# Designing an antibody Fv against a Rhizobium DUF6894 protein

The target was a DUF6894 domain-containing protein from Rhizobium.

Target sequence: MSTVARYVFNLITPSGGVNDFAKAYYPSLDDARAEALLVAQELMSRAANQGRDVSSYYIEICNEERRTLSVVTFKQACD

Starting Fv, with VH and VL each numbered sequentially: VH: EVTLKESGPALVKPTQTLTLTCTFSGFSISTSHVTVGWIRQPPGKALEWLANIWHNDEKVYNPSLKNRLTISKDTSKNQVVLTMTNMDPVDTATYYCARLRLLTFSVWGQGTMVTVSS VL: DIQMTQSPSSLSASVGDRVTITCLASEDIENTLAWYQQKPGKAPKLLIYAASTLASGVPSRFSGSGSGTDYTLTISSLQPEDFATYYCQQYNSLTWTFGGGTKVEIK

The predicted pose of the binder on its target:
Amino acid sequence: MSTVARYVFNLITPSGGVNDFAKAYYPSLDDARAEALLVAQELMSRAANQGRDVSSYYIEICNEERRTLSVVTFKQACD
Amino acid sequence: EVTLKESGPALVKPTQTLTLTCTFSGFSISTSHVTVGWIRQPPGKALEWLANIWHNDEKVYNPSLKNRLTISKDTSKNQVVLTMTNMDPVDTATYYCARLRLLTFSVWGQGTMVTVSS
Amino acid sequence: DIQMTQSPSSLSASVGDRVTITCLASEDIENTLAWYQQKPGKAPKLLIYAASTLASGVPSRFSGSGSGTDYTLTISSLQPEDFATYYCQQYNSLTWTFGGGTKVEIK
């Protein structure tokens, strides 16, 4: 049974990161992963327009208890 | 690119049921993890959220309009459908559909004006 | 339900002015706040999400700040094309509540 749950998205960079970059409700982890891929694609496009290489970045998807559920790398968003 | 277009009647009589459709172009709602919402705006007034539907058919409604709203998908037509029962003149508004990203309304349709009068 | 109180309801300003619009939430919304711009006869356009993150293509004169219950949209140097109504919106709960709007008029 799918249950709408709140996911916390952390943006992780080599110099640190942005904790609680976004928080959103999704009915499954697969939905949250799909959103993280789209966000990564948007951030890479913006960075490329600025001449920045952000391929080493990733998004960490956590539950509300801060337990890591999944990781979406920016390299995966390129593929 | 992704575009959304609302369609439905411009005039509805009080007590009738309004049916609105949001048609997607540029991708398929059956294969994408897309979330779609409906928002309305009475003339000269603020925006009011109505309902959202997730790709897996989970739904959530504005509690002040409970029992009047139904949101659904028709994947064969690439559409999201909103019905609102027992229409009243206060429901006169422009109705928008929108695609959500991180649960914010990132891409909006142009809106469709619905007037409720006898 | 989380209520959003937006102030002022309207303001007049000159080109080049710094404009500040405030949104107060009835409870802590943990930066799950968006700002939208709506020009007459048009659909709203997303400006800011997560309280401070600019949406793609939004000019850098727009900025968002705040935390907890108090949030602010700032336009650092008002331009003629910024004549519009601005709305805040929370998405901390499953009820997507909008503020009442702020109409910005150019003198």

Every structure and binding outcome described here came from computation, not from experiment.

## The VL loops and CDR-H3

The first variant carried VL Y49->R/Y91->F/L94->W. The two tyrosines had grazed target F21 and K23, respectively, and VL L94 had rested against target V4 and Y25. According to the prediction, these swaps made the binder far worse at holding the target. No reliable bound structure emerged to explain why. The starting design remained the template, the best design so far and the base for further swaps.

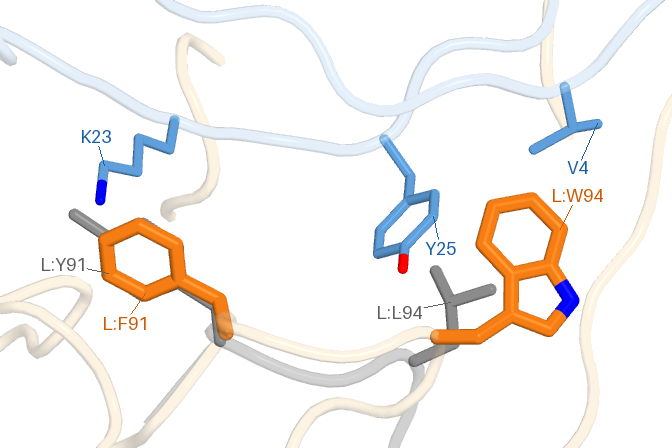
VL L94->W/Y91->F near target V4, K23 and Y25, with old side chains gray, new ones orange and target residues blue. These views use one predicted model apiece and draw its polar contacts as dashes; only those that persist from model to model count as bonds in the text.

The next variant combined VH L102->G/L103->R with VL T32->V. VH L102 had touched target A22, E35 and V39, VH L103 target A24 and Y25, and VL T32 target K23. Following these swaps, the target was predicted to be bound far worse than by the template. The complex could not be modelled with confidence, but removing both leucines plausibly cost nonpolar contact.

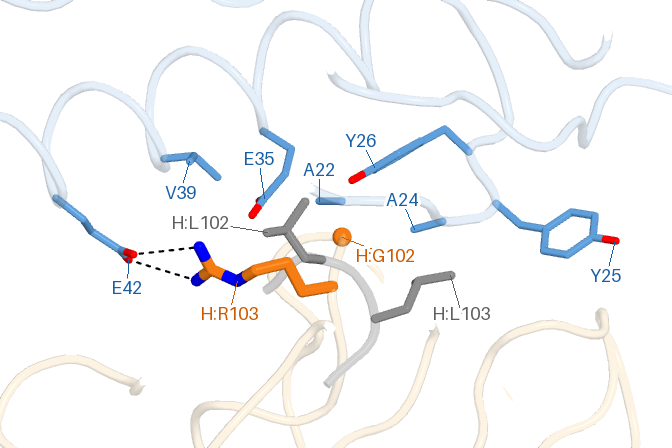
VH L102->G/L103->R among target A22, A24, Y25, E35 and V39.

## The CDR1 and CDR2 loops

VH H55->K came with VL T32->I/L54->E. VH H55 had hydrogen-bonded to target D31, VL T32 had touched target K23, and the VL L54 backbone had bonded to target R46. Once the swaps were introduced, the modelled interaction weakened. The isoleucine added contact with target R6, but both hydrogen bonds disappeared, as did one from VH W54 to the target Y25 backbone. Those losses probably outweighed the gain.

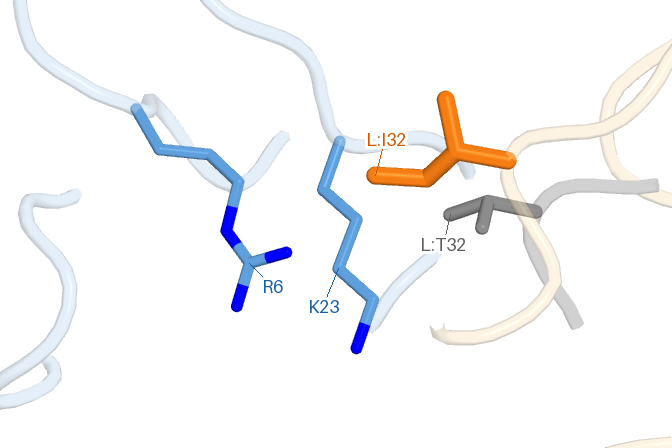
VL T32->I beside target R6 and K23.

Another variant joined VH H33->Y/V34->M to VL T32->S. VH H33 had lain against target D30, D31 and A34, hydrogen-bonding to D31. VH V34 had made no steady contact, and VL T32 had met target K23. The prediction left the binder about as good at holding the target, and the template stayed. Tyrosine covered the same helical patch without the hydrogen bond, suggesting that this bond was dispensable. Serine only brushed target R6 and K23.

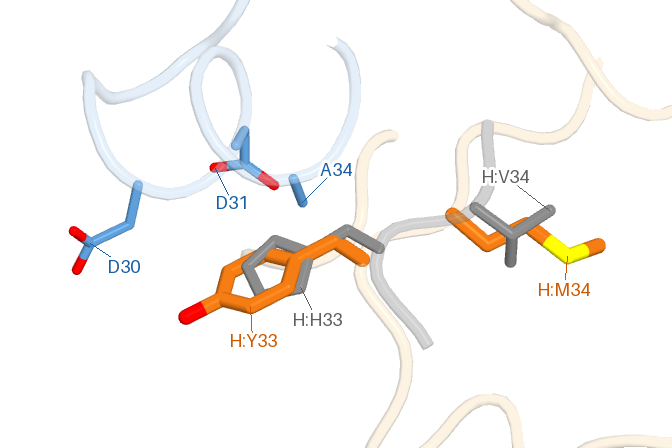
VH H33->Y/V34->M with target D30, D31 and A34.

VL L54->E/A55->D/L94->W changed two residues beside target R46 and the leucine on target V4 and Y25. After these swaps, the target was expected to be held far less well than by the template. No dependable structure was available to show why. This variant shared VL L94->W with the first, casting suspicion on the bulky tryptophan without isolating it.

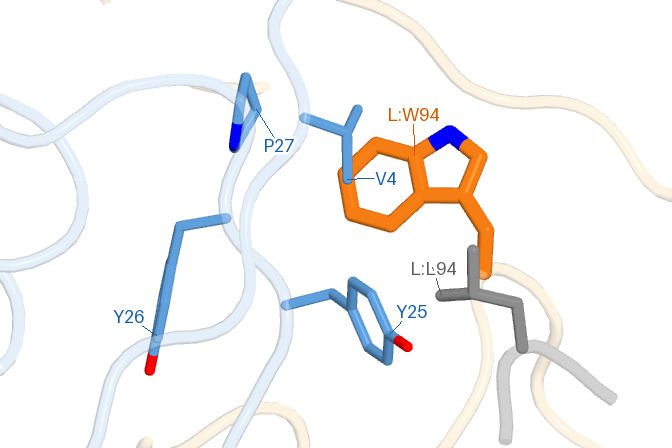
VL L94->W near target V4, Y25, Y26 and P27.

In VH V36->A/N56->D/E58->S, the valine had lacked steady target contact, the asparagine had touched target P27, and the glutamate had touched target V4 and P27. With these swaps in place, the predicted interaction strengthened greatly, and the variant became the template. VH D56 stayed on target P27, VH S58 skimmed the target's N-terminus, and VH W54 gained contact with target Y26, although CDR-H3 lost hydrogen bonds to target E35 and L38. Smaller side chains may have let the tryptophan settle better, but no single swap could be credited.

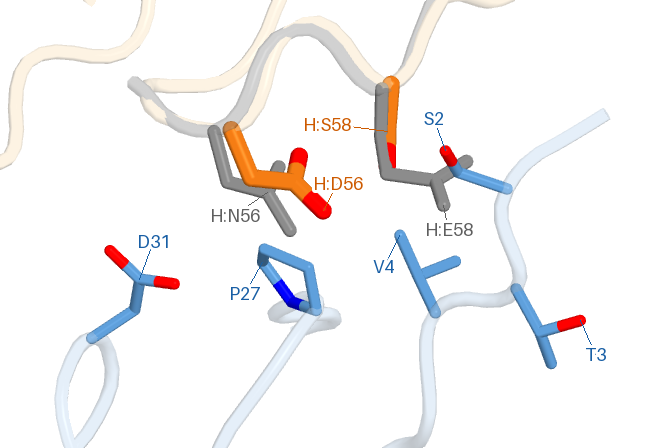
VH N56->D/E58->S with target S2, T3, V4, P27 and D31.

## The target strand around Y25

The new template received VH L103->S and VL T32->D/W96->F. The leucine had leaned on target A24 and Y25 and the threonine on target K23, while the tryptophan had no steady contact. By the prediction, the binder became far better at holding the target, and all three swaps entered the template. VH S103 hydrogen-bonded to the target Y25 backbone, as a small hydroxyl side chain can at an exposed strand edge. VL D32 formed salt bridges with target R6 and K23, while VL E30 lost its bridge to that lysine. Either new polar contact could have contributed.

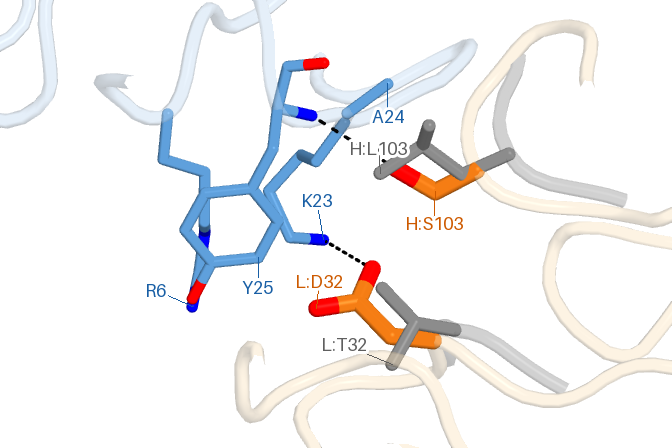
VH L103->S and VL T32->D with target R6, K23, A24 and Y25.

VH W54->M was then paired with VL Y91->P/S93->E. The tryptophan had spanned target V4, Y25, Y26 and P27 and bonded to the Y25 backbone, while both VL residues had lightly touched target Y25. Following the swaps, predicted binding fell far below the template's. Methionine kept only target V4 and P27. VL E93 gained a backbone bond to target Y25, but VL N92 lost its own. Losing the broad indole ring and its hydrogen-bond donor probably hurt, and proline may have distorted CDR-L3.

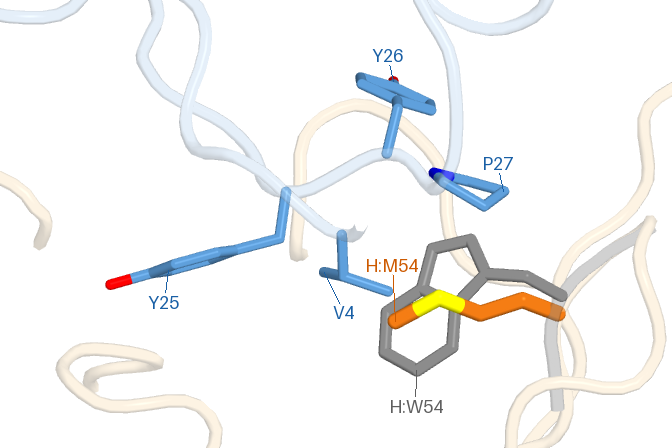
VH W54->M against target V4, Y25, Y26 and P27.

VH H33->Y/S103->L with VL D32->T replaced the histidine bonded to target D31, the serine bonded to target Y25, and the aspartate bridging target R6 and K23. Once these were introduced, the computed interaction weakened. All three positions still touched the target but lost those polar bonds. Because VH H33->Y had been tolerated earlier, the two reversions to starting residues were the likelier causes.

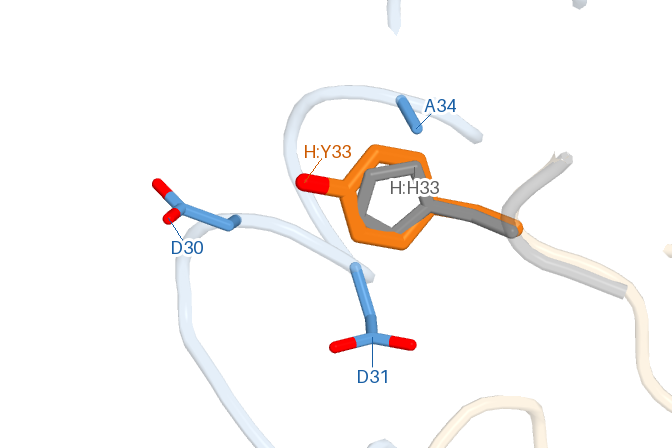
VH H33->Y beside target D30, D31 and A34.

VH H33->R accompanied VL N92->Q/L94->W. The histidine had covered target D30, D31 and A34, the asparagine had made backbone hydrogen bonds with target R6 and Y25, and the leucine had touched target V4 and Y25. According to the prediction, the binder became worse at holding the target. Arginine formed a salt bridge with target D31 but left D30, tryptophan lost target V4, and VH S103 lost its bond to target Y25. VL W94 could thus fit into a modelled complex, though the larger residues may have shifted the interface.

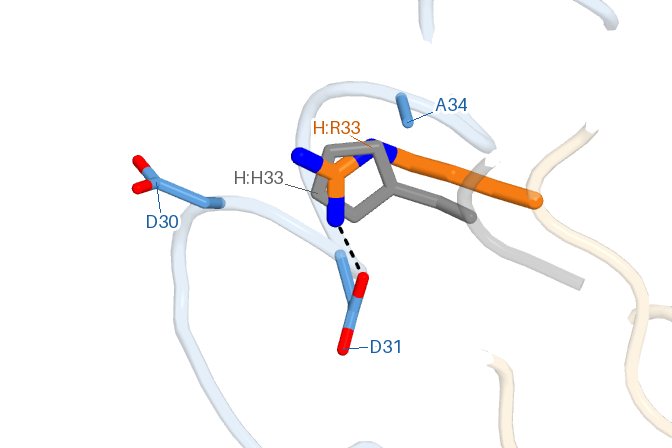
VH H33->R beside target D30, D31 and A34.

## CDR-H3, the target helix and the flanking loops

VH S58->G/L102->F was combined with VL L54->K. VH L102 had nestled among target F9, A22, A24, E35 and V39, with a backbone bond to target Y26. VH S58 had only skimmed the target's N-terminus and P27, and VL L54 target R46. After these swaps, the target was predicted to be bound far more weakly than by the template. Phenylalanine added target F21 but lost the backbone bond, and VH D56 came close to the like-charged target D31. The ring may have been too large, although glycine could also have loosened CDR-H2.

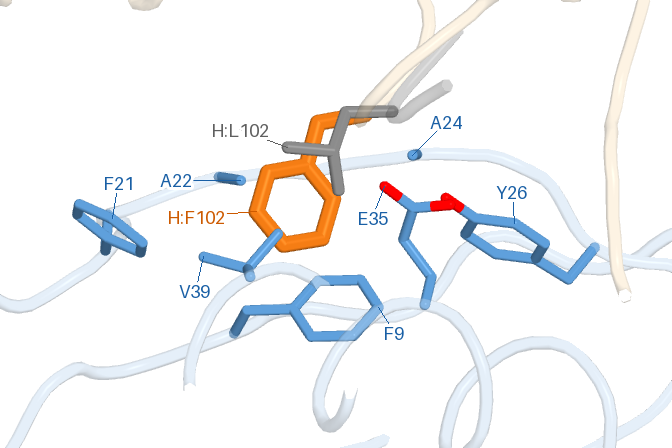
VH L102->F among target F9, F21, A22, A24, Y26, E35 and V39.

VH D56->R/S58->D/L102->V altered two residues near target P27 and the same leucine between the target's strands and helix. With the swaps introduced, the modelled interaction weakened sharply. Arginine formed salt bridges with target D30 and D31, and aspartate bonded to target S2. Valine, however, reached only target A22 and E35, and VH S103 lost its hydrogen bond. New polar contacts at the rim apparently could not make up for an underfilled center.

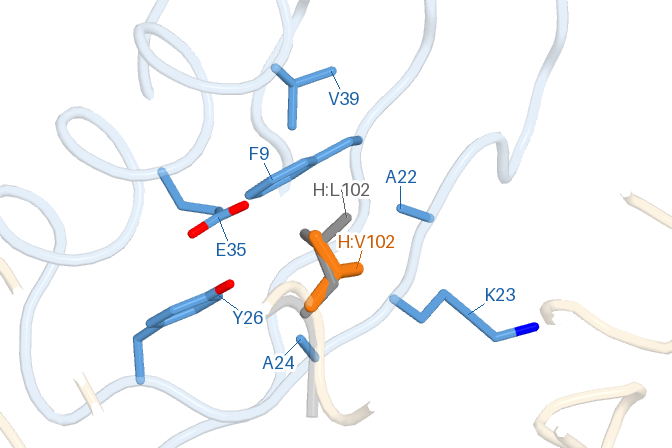
VH L102->V among target F9, A22, A24, Y26, E35 and V39.

VH R101->Q came with VL D32->N/S56->N. The arginine had formed a salt bridge with target E35 and lain against target L38, the aspartate had bridged target R6 and K23, and the serine had grazed target R46. The prediction made this binder far worse at holding the target. Glutamine hydrogen-bonded to target E35 and VL N56 to target R46, but the replaced residues' salt bridges vanished, along with the L38 contact and the VH S103 bond. Removing positive charge beside an acidic helix was a plausible cause.

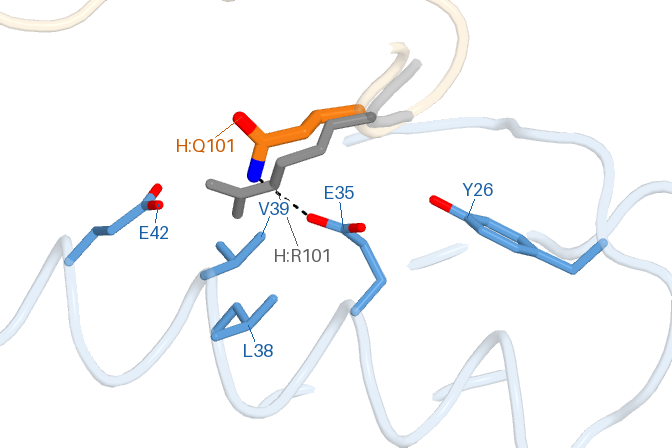
VH R101->Q with target Y26, E35, L38, V39 and E42.

VL N31->D/D32->T/N92->V changed, in order, a residue without steady contact, the partner of target R6 and K23, and a residue whose backbone bonded to target R6 and Y25. Following these swaps, the target was expected to be bound about as well as by the template, which was retained. Valine preserved the backbone bonds. Threonine lost the salt bridges, but VL E30 regained target K23, perhaps compensating. This suggested that VH S103 had mattered more than VL D32 when both were reverted.

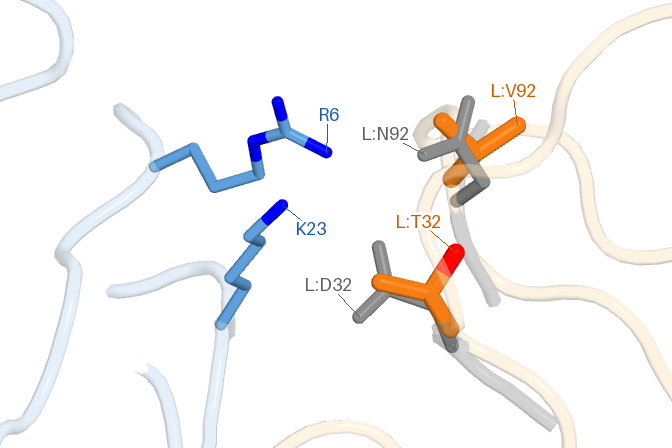
VL D32->T/N92->V beside target R6 and K23.

VH R101->K/L102->H/S103->D rewrote the segment that paired with target E35, reached target F9 and V39, and bonded to the target Y25 backbone. Once it was introduced, the predicted interaction weakened greatly. No trustworthy complex was obtained, so contacts could not explain the result. Polar histidine probably suited the largely nonpolar hollow poorly, and aspartate lacked serine's hydrogen-bond donor.

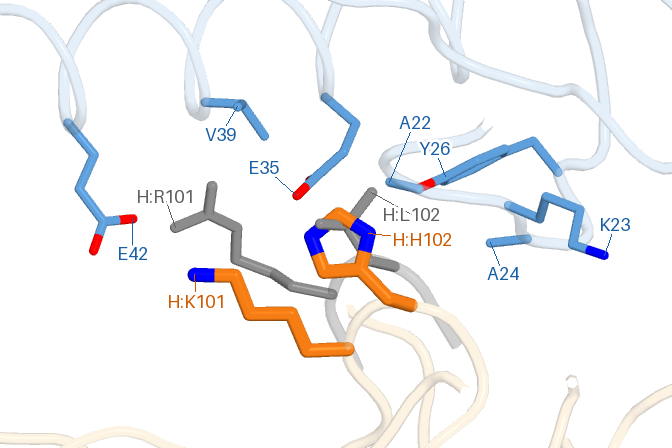
VH R101->K/L102->H near target A22, A24, Y26, E35, V39 and E42.

VH H33->Y/V34->M with VL D32->S replaced the histidine on target D30, D31 and A34, its noncontacting neighbor, and the aspartate on target R6 and K23. According to the prediction, the binder was about as good at holding the target as before, and the template stood. Tyrosine again covered the patch without a hydrogen bond. Serine made only slight contact, while VL E30 bridged to target K23 and VL N92 gained a bond to target R6, again suggesting compensation.

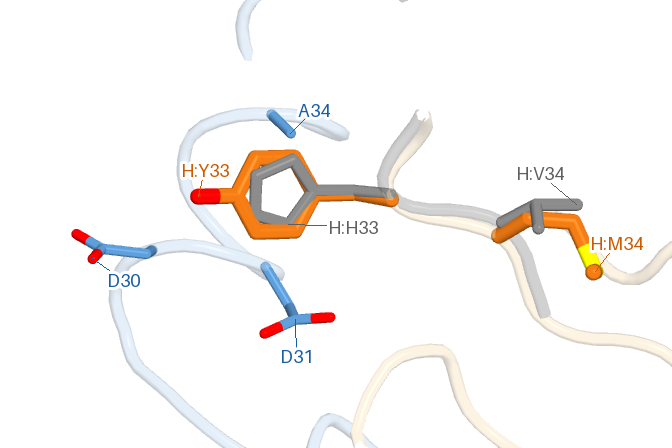
VH H33->Y/V34->M near target D30, D31 and A34.

## The whole interface

The best design carried VH V36->A/N56->D/E58->S/L103->S and VL T32->D/W96->F. It was predicted to bind far better than the starting Fv, and its interface was modelled with confidence.

Final sequence: VH: EVTLKESGPALVKPTQTLTLTCTFSGFSISTSHVTAGWIRQPPGKALEWLANIWHDDSKVYNPSLKNRLTISKDTSKNQVVLTMTNMDPVDTATYYCARLRLSTFSVWGQGTMVTVSS VL: DIQMTQSPSSLSASVGDRVTITCLASEDIENDLAWYQQKPGKAPKLLIYAASTLASGVPSRFSGSGSGTDYTLTISSLQPEDFATYYCQQYNSLTFTFGGGTKVEIK

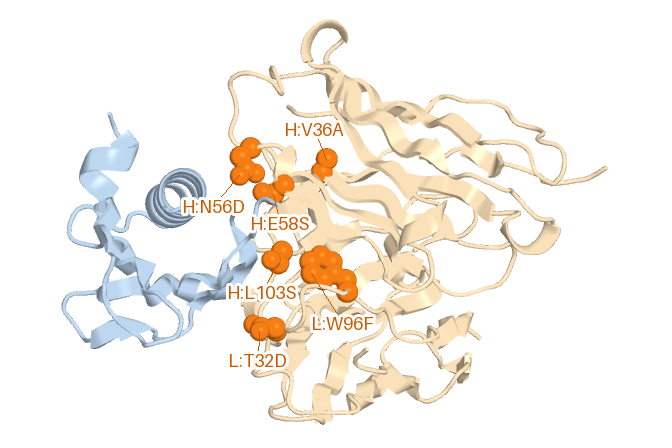
The final complex, with the target pale blue, the binder pale orange and side chains that differ from the start as orange spheres.

The predictions favored a binder centered on CDR-H3, with arginine at VH 101 against target E35 and L38, leucine at VH 102 between the strands and helix, and serine at VH 103 bonded to the target Y25 backbone. Alongside these, they favored tryptophan at VH 54 across target V4 and Y25 to P27, flanked by the small VH D56 and S58, and leucine at VL 94 on target V4 and Y25. Target R6 and K23 suited a nearby acidic side chain, though VL E30 appeared able to serve without VL D32. VH 33 accepted histidine or tyrosine.

The predictions disfavored variants that shrank, enlarged or added polarity to VH L102, replaced VH R101 or W54, or put tryptophan at VL 94, even when new salt bridges formed. Because swaps always came in groups, each of these preferences remained an inference.